Designing a minibinder against an actinomycete Nudix hydrolase domain protein

The target, a Nudix hydrolase domain-containing protein from Actinomycetes: MAELPRHSVSVAGVVVRDDGRILVIRRADDGRWEPPGGVLELDETFEEGVRREVREETGVAVTVTRLTGVYKNLRRGVVALVFHCTPRTAREVGSSGGASPVDPPVGPRDGEAREVRWMSRDEVERMMLPAYAVRVGDAMARSGVAVRVHDGAVLLDTSAP

The starting binder, 63 residues long: DDFDDDDFKILEALQRFILMLKRMEREIRRHHHHHGHGGDEMLRTLEKMIRAFRRRMKIFFRQ

Modelled complex:
């Protein structure tokens, strides 16, 4: 019997390329598309978690720029913190001309069948569930931090007190 | 139903295992000049285990 209410914390990055395309991954377990992300680990800052998840799931190194939204999955008890990010160039990753001694990045085909894409905004709207597609628009807003509640598929109306 | 206590026990265990594995990696790296191929193989194994635990957390804790 659970004695204390619990939430888990996840972080994700909406990585926006210079041409406006968004880095997204297809989940192996259900085939749904979402921004790269996952459970924040106990010894990580938010930015460390975002950089790690994006690198591990996509192979892309990023700069984390700002928090753009907080999303509560009411059915799963998950609070997701989502950050706007930009991809780093090879020169930005390595101070000595692009090569740094890091663990090899987990690429899009690292021995598990999963997909990584740079989607347009239109593709995001067509291919992602509403609860996840909205995060891209939130991250591309000029300013502010969205606060939203969803059920794993669609946003829930939370205008009541 | 949606808030399964067993799921959060799994989360806690996976988080603790990841911390333990990270400590082992740091210890191996701290002594890396003495480890040769054995140390490198163990680091690769630990990294695979960490990644597997991360994937399990992502499946259970859908954001």
């Amino acid at each position: 019997m659970a004695e204390l209410p619990r939430h888990s914390v996840s972080v994700a990055g909406v990585v926006v390329r210079d041409d406006g395309r968004i880095l997204v991954i297809r989940r192996a377990d259900d085939g749904r598309w979402e921004p790269p992300g996952g459970v924040l680990e106990l010894d990580e800052t938010f930015e460390e978690g975002v950089r790690r998840e994006v690198r591990e799931e996509t192979g892309v190194a990023v700069t984390v720029t700002r928090l753009t939204g907080v999303y509560k999955n009411l059915r799963r008890g998950v609070v997701a913190l989502v950050f706007h990010c930009t991809p780093r160039t090879a020169r930005e990753v390595g101070s000595s001309g692009g090569a740094s001694p890091v663990d090899p990045p987990v690429g899009p085909r690292d021995g598990e069948a999963r997909e990584v894409r740079w989607m347009s905004r239109d593709e995001v709207e067509r291919m992602m569930l509403p609860a996840y597609a909205v995060r891209v628009g939130d991250a591309m807003a000029r300013s502010g931090v969205a606060v939203r509640v969803h059920d794993g598929a669609v946003l829930l109306d939370t205008s009541a007190p | 139903d949606d808030f399964d206590d067993d799921d959060f026990k799994i989360l806690e265990a996976l988080q603790r295992f990841i911390l333990m594995l990270k400590r082992m990696e740091r210890e191996i790296r701290r002594h890396h000049h003495h480890h040769g191929h054995g140390g490198d193989e163990m680091l690769r194994t630990l990294e695979k285990m960490i990644r597997a635990f991360r994937r399990r957390m992502k499946i259970f804790f859908r954001q």

The site combines strand residues of the target, including Ser8, Ser10, Gly37 to Val39 and Val78, with charged loops and helices. Glu41, Asp43, Glu56, Glu57, Asp110 and Glu112 supply negative charge, while Arg6, Arg27, Arg52, Arg75 and Arg76 supply positive charge. The binder's first helix runs past target residues 6 to 8 and 40 to 43. Its second helix faces Val39 and several glutamates, and both ends of its chain also touch the target.

None of these binders has been made or assayed, so every structure and binding effect is a computed prediction. Edited residues always belong to the binder, and the partners they touch belong to the target.

1. Arg54Tyr changes a second-helix residue that forms salt bridges with target Glu41 and Glu56 and lies against Arg52. Seemingly, this candidate's predicted affinity is far lower than that of the starting design. No reliable bound arrangement emerges, so there are no new contacts to read. A neutral, rigid ring is probably a poor substitute for a flexible cation between acidic groups.

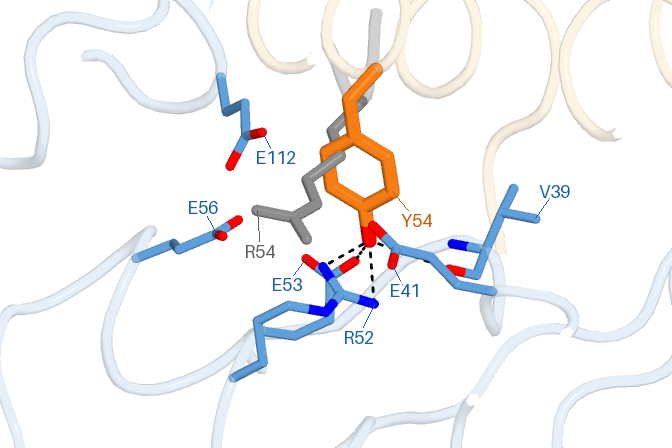
Arg54Tyr near target Glu41, Arg52 and Glu56, with the old side chain gray, the new one orange and target residues blue. These views use one predicted model apiece and draw its polar contacts as dashes; the discussion ignores those that don't recur across predictions.

2. Phe3Val/Lys58Asp/Ile59Arg/Phe60Glu alters the opening loop and the second helix. Phe3 rests on target Arg76 and Gly77, Lys58 pairs with Glu34 and Glu57, Ile59 touches Asp29, and Phe60 grazes Arg76. Under these edits, predicted binding is essentially unaffected, and they are not kept. Val3 retains Arg76, Arg59 retains Asp29, and Glu60 has no lasting partner. Asp58 hydrogen-bonds to the Val39 backbone but sits near the like charges of Glu53 and Glu57. Binder Arg62 picks up the salt bridge to Glu34, so gains may offset losses.

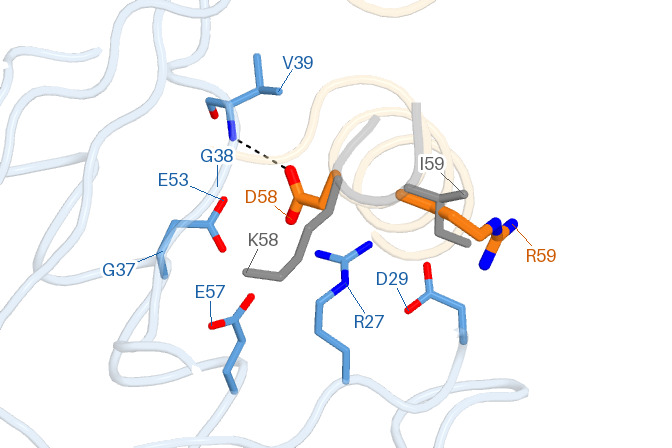
Lys58Asp and Ile59Arg near target Arg27, Asp29, Val39, Glu53 and Glu57.

3. Asp2Asn removes a charge in the opening loop that pairs with target Arg75. Against the starting design, it likely ties on predicted binding and is set aside. Asn2 only brushes Arg75. The salt bridge appears to be worth little, as is common for ion pairs on flexible, exposed chain ends.

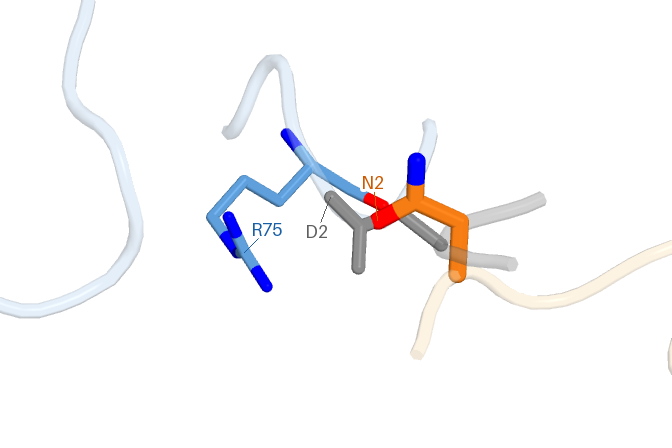
Asp2Asn beside target Arg75.

4. Gln63Pro changes the last residue, which touches target Ser10 and makes backbone hydrogen bonds to Arg135 and His150. The variant is a keeper: it is predicted to bind better and becomes the best design so far. Pro63 lies against Ser10, Gly37 and Gly38, while binder Phe61 gains Ser8 and Val78, and binder Lys58 packs on Gly37. Glycines leave a strand's backbone exposed, and a compact ring may fit closely there and steady the binder's tail.

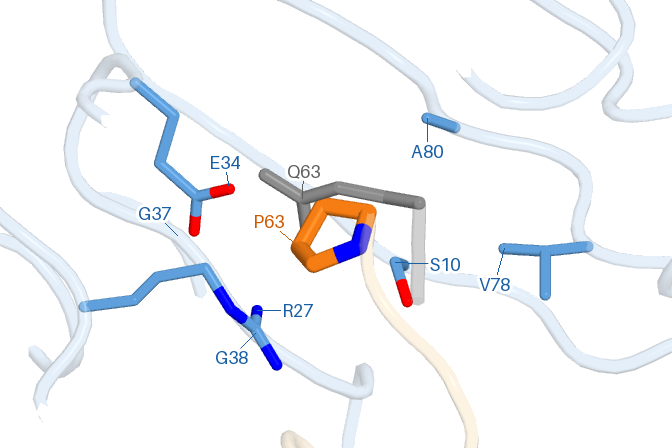
Gln63Pro near target Ser10, Gly37, Gly38 and Val78.

5. Leu11His puts a polar ring in the first helix, where leucine contacts target Ser8 and Val39. Compared with the best design so far, the variant's computed affinity seems lower. His11 keeps both partners and adds a hydrogen bond to Ser8, but binder Pro63 loses Gly37 and binder Arg55 loses its bond to the Asp110 backbone. The new hydrogen bond may not repay the cost of stripping water from histidine beside a valine.

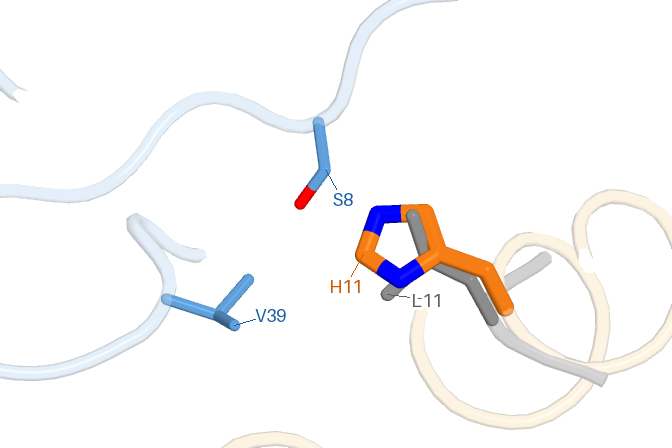
Leu11His beside target Ser8 and Val39.

6. Arg51Asn shortens a second-helix residue that leans on target Asp110. Under this edit, modelled binding is about the same, and the best design so far stands. Asn51 still touches Asp110. The arginine makes no salt bridge there, which may explain why its charge is dispensable.

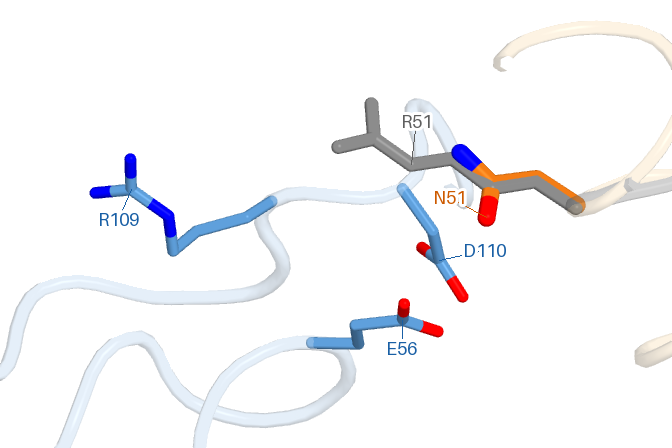
Arg51Asn near target Glu56, Arg109 and Asp110.

7. Arg54Ala cuts back the side chain that bridges target Glu41 and Glu56. Against the best design so far, it likely loses by a wide margin in predicted binding. The model finds no dependable pose. Since a small residue fails as tyrosine does, the loss of arginine is a likelier cause than crowding by a ring.

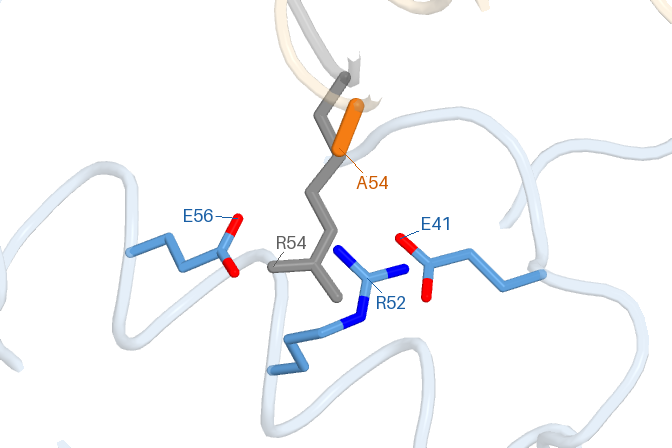
Arg54Ala near target Glu41, Arg52 and Glu56.

8. Arg54Gln offers the same target glutamates a fairly long, polar but neutral side chain. This variant is one to drop, with much weaker predicted binding. Gln54 hydrogen-bonds to Glu41 but no longer touches Glu56 or Arg52, and binder residues 51 and 55 lose their contacts with Asp110. Hydrogen bonding alone apparently cannot replace arginine's charge and reach.

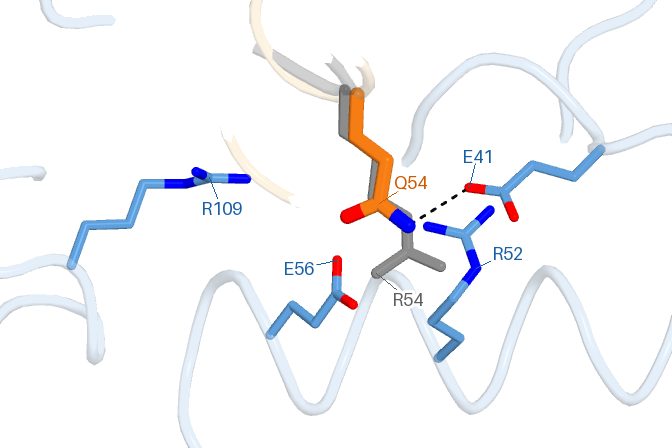
Arg54Gln near target Glu41, Arg52, Glu56 and Arg109.

9. Phe61Leu changes a tail residue that sits on target Ser8 and Val78. Its predicted affinity appears lower than that of the best design so far. Leu61 keeps Val78 and trades Ser8 for Val39, while binder Pro63 slips off Gly37 and contacts with Asp110 are lost. A broad, flat ring probably covers these strands better than a smaller branched chain.

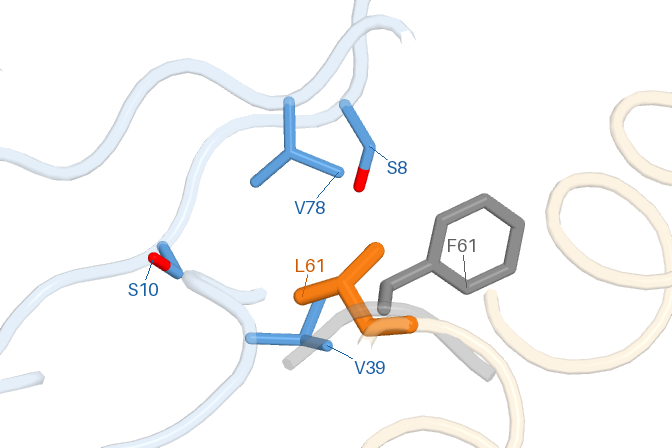
Phe61Leu among target Ser8, Ser10, Val39 and Val78.

10. Gln15Phe/Arg54Gly/Arg55Lys/Arg62Pro alters both helices and the tail. Gln15 hydrogen-bonds to the backbone of target Leu40, Arg54 pairs with Glu41 and Glu56, Arg55 with Glu112, and Arg62 with Asp30 and Glu34. Under these edits, predicted binding is far worse, with no trustworthy pose. Losing Arg54 could suffice to explain this, so the other edits cannot be judged.

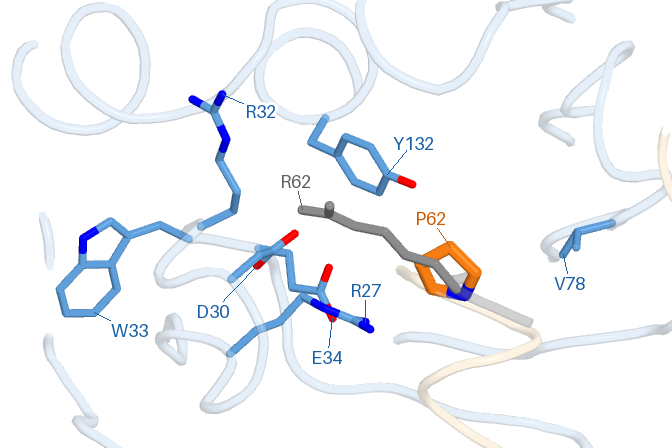
Arg62Pro, overlaid on the earlier design's pose, near target Arg27, Asp30, Glu34 and Tyr132.

11. Asp2Tyr/Lys9Met/Leu19Gly/Arg51Ser replaces residues with varied roles. Asp2 and Lys9 just reach target Arg75 and Arg6 respectively, Leu19 packs against Leu42 and Asp43, and Arg51 touches Asp110. Against the best design so far, the candidate likely loses heavily on modelled binding. Tyr2 gains hydrogen bonds to His7 and the Arg75 backbone, but Met9 and Gly19 have no stable partners and Ser51 hardly meets Asp110. Leu19Gly is a plausible culprit, since glycine removes nonpolar packing and destabilizes helices, though it is not tested alone.

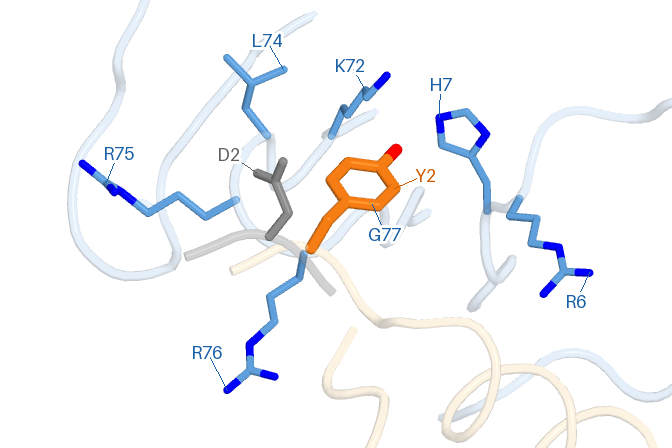
Asp2Tyr near target His7, Arg75, Arg76 and Gly77.

12. Gln15Leu/Arg54Asn/Arg62Ser/Pro63Asp changes the glutamine bonded to target Leu40, the arginines paired with Glu41 and Glu56 and with Asp30 and Glu34, and the proline on Gly37 and Gly38. The variant is dropped, as it is expected to bind far worse. It has no convincing placement on the target. Removing both Arg54 and Pro63 is a likely cause, but their shares cannot be separated from the rest.

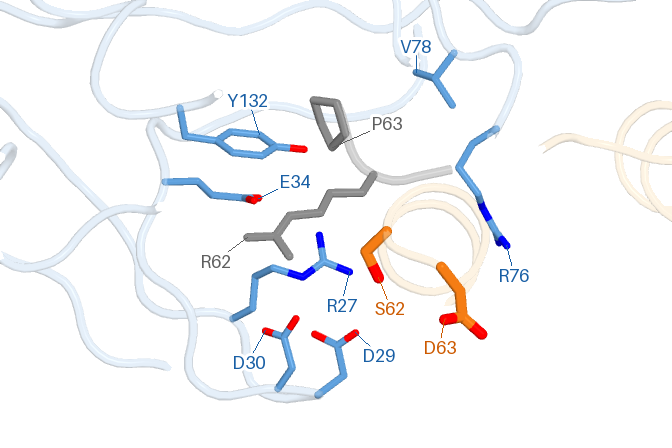
Pro63Asp and Arg62Ser, overlaid on the earlier design's pose, near target Arg27, Asp30, Glu34 and Tyr132.

13. Phe3Leu/Lys22Arg/Phe60Arg/Arg62Met comes next. Phe3 touches target Arg76, Phe60 bonds to it through the backbone, Lys22 pairs with Glu41 and Asp43, and Arg62 with Asp30 and Glu34. Computed affinity is seemingly lower than for the best design so far. Leu3 keeps its contact and Arg22 adds a salt bridge to Glu44, but Arg60 brings positive charge close to Arg76. Met62 moves onto Ser10, Gly37 and Gly38, the patch Pro63 occupied. Repulsion and a rearranged tail may both contribute.

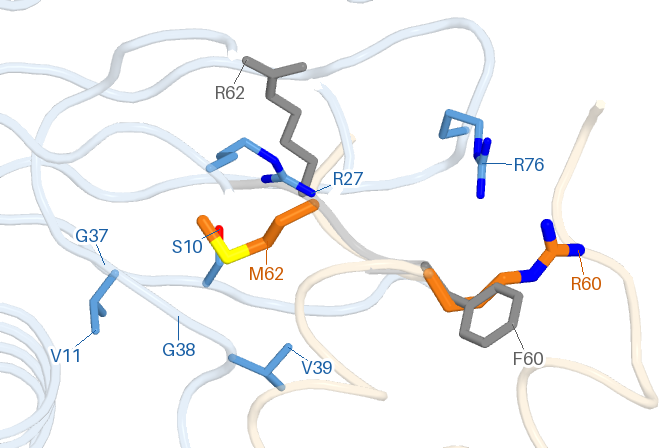
Arg62Met and Phe60Arg near target Ser10, Gly37, Gly38 and Arg76.

14. Phe8Leu/Ile18Val/Leu19Glu/Phe60Tyr mainly reworks the first helix. Phe8 covers target Arg6, His7 and Ser8, Ile18 touches Glu41, and Leu19 meets Leu42 and Asp43; the backbone of Phe60 bonds to Arg76. Under these edits, predicted binding is much worse, and no credible complex is found. Smaller side chains at 8 and 18 may thin the packing, and Glu19 would place an acid beside Asp43. No single edit can be blamed.

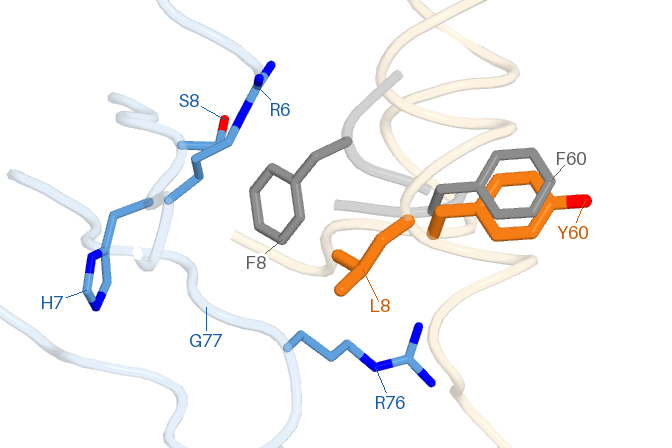
Phe8Leu and Phe60Tyr near target Arg6, His7, Ser8 and Arg76.

15. Arg51Asn/Ile59Lys/Phe60Ile/Arg62Pro concerns the second helix and tail. Arg51 touches target Asp110, Ile59 skims Arg27 and Asp29, and Phe60 bonds through its backbone to Arg76. Arg62 pairs with Asp30 and Glu34 but also lies against Arg27. Against the best design so far, this candidate likely wins on predicted binding, and all its edits are carried forward. Asn51 and Ile60 preserve the old contacts, Lys59 settles on acidic Asp29, and Pro62 touches the target only lightly. Proline may stiffen the tail and relieve repulsion from Arg27, offsetting the lost salt bridges. Arg51Asn was neutral alone, but credit cannot be assigned within the group.

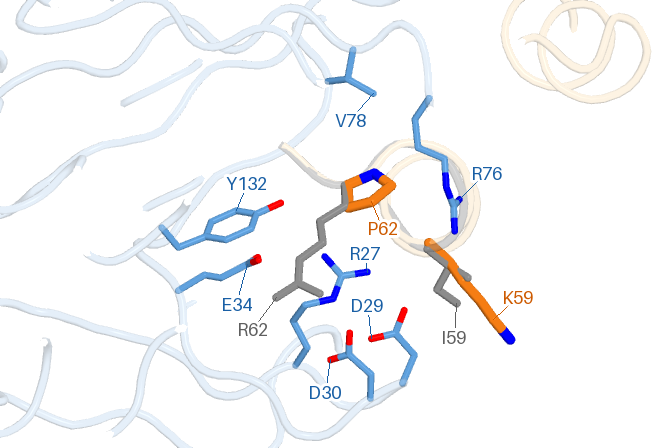
Arg62Pro and Ile59Lys near target Arg27, Asp29, Asp30 and Glu34.

16. Asp2Pro/Phe3Pro/Phe8Trp/Ala13Ile changes the opening loop and first helix. Asp2 touches target Arg75, Phe3 lies on Arg76 and Gly77, Phe8 now meets Arg6 and His7, and Ala13 has no regular partner. The variant is kept, since it is modelled to bind better, and becomes the best design so far. Trp8 spans Arg6, His7 and Ser8, and binder Asp5 gains a salt bridge to Arg6. Pro3 retains Arg76, Pro2 grazes Arg75, and Ile13 still has no steady contact. A larger ring and a stiffer loop may both help, although neither is isolated.

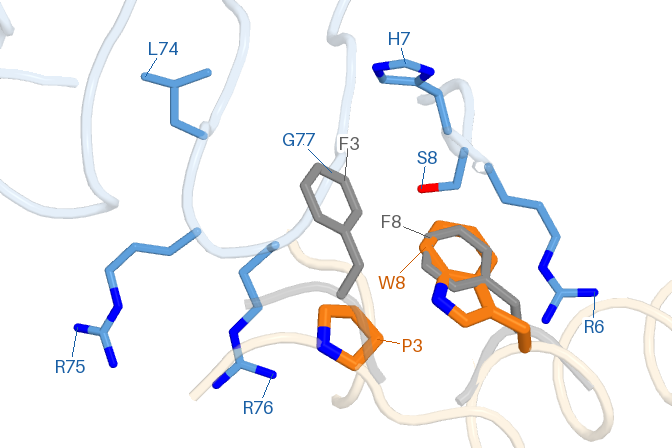
Phe8Trp and Phe3Pro near target Arg6, His7, Ser8 and Arg76.

17. Lys22Asn/Arg54Asn/Lys59Asn/Pro62Trp removes positive charges and enlarges the tail. Lys22 pairs with target Glu41 and Asp43, Arg54 now pairs with Glu41, and Lys59 and Pro62 lightly touch the surface around Arg27. Predicted affinity appears far below that of the best design so far, and no reliable pose is obtained. Glu41 loses its cationic partners, which fits the earlier results at position 54, though the other edits may add to the damage.

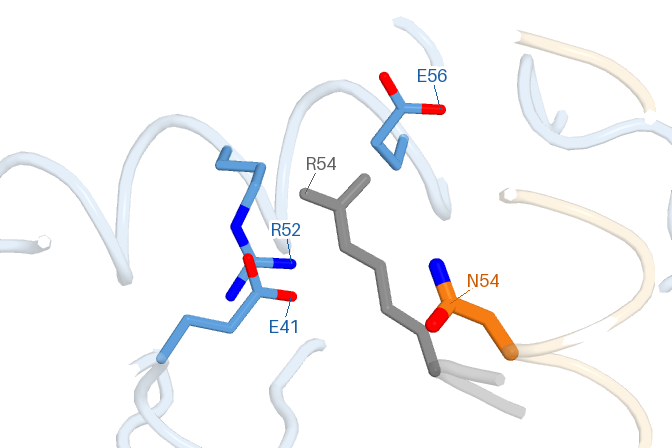
Arg54Asn, overlaid on the earlier design's pose, near target Glu41, Arg52 and Glu56.

The best design overall is candidate 16, which carries Asp2Pro/Phe3Pro/Phe8Trp/Ala13Ile/Arg51Asn/Ile59Lys/Phe60Ile/Arg62Pro/Gln63Pro. It is predicted to bind far better than the starting design, and its interface is modelled with confidence.

Its sequence: DPPDDDDWKILEILQRFILMLKRMEREIRRHHHHHGHGGDEMLRTLEKMINAFRRRMKKIFPP

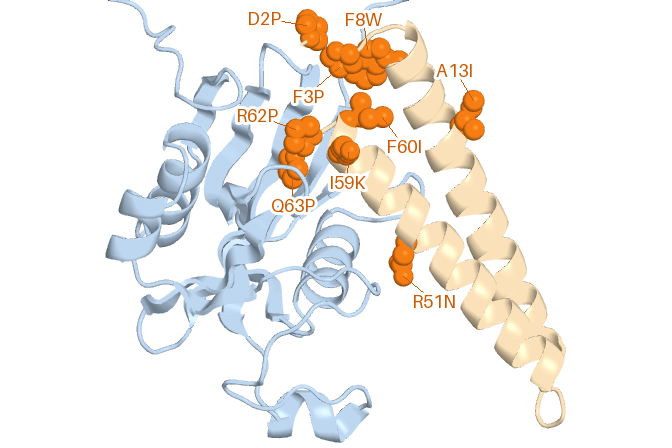
The final complex, with the target pale blue, the binder pale orange and side chains that differ from the start shown as orange spheres.

What does this target want from a binder? Above all, the predictions favor arginine at binder position 54, paired with target Glu41, since every candidate lacking it fares far worse. Binder Lys22, Arg55 and Lys58 also meet acidic residues, but their individual value is untested, and reversing the charge at 58 is tolerated in one combination. On the target's strands, single edits favor phenylalanine over leucine at 61, leucine over histidine at 11, and proline over glutamine at 63.

Combined edits give weaker support for a large aromatic at 8 over target Arg6 to Ser8, a nonpolar side chain at 19 against Leu42, and prolines near both chain ends. Binder Gln15, bonded to the target's Leu40 backbone, remains in the final design but is never tested alone. Charge at binder positions 2 and 51 appears optional. The predictions argue against neutral replacements at 54 and, more tentatively, against glycine or an acid at 19 and a positive charge at 60 beside target Arg76. They also warn that an added hydrogen bond or salt bridge does not guarantee a better design.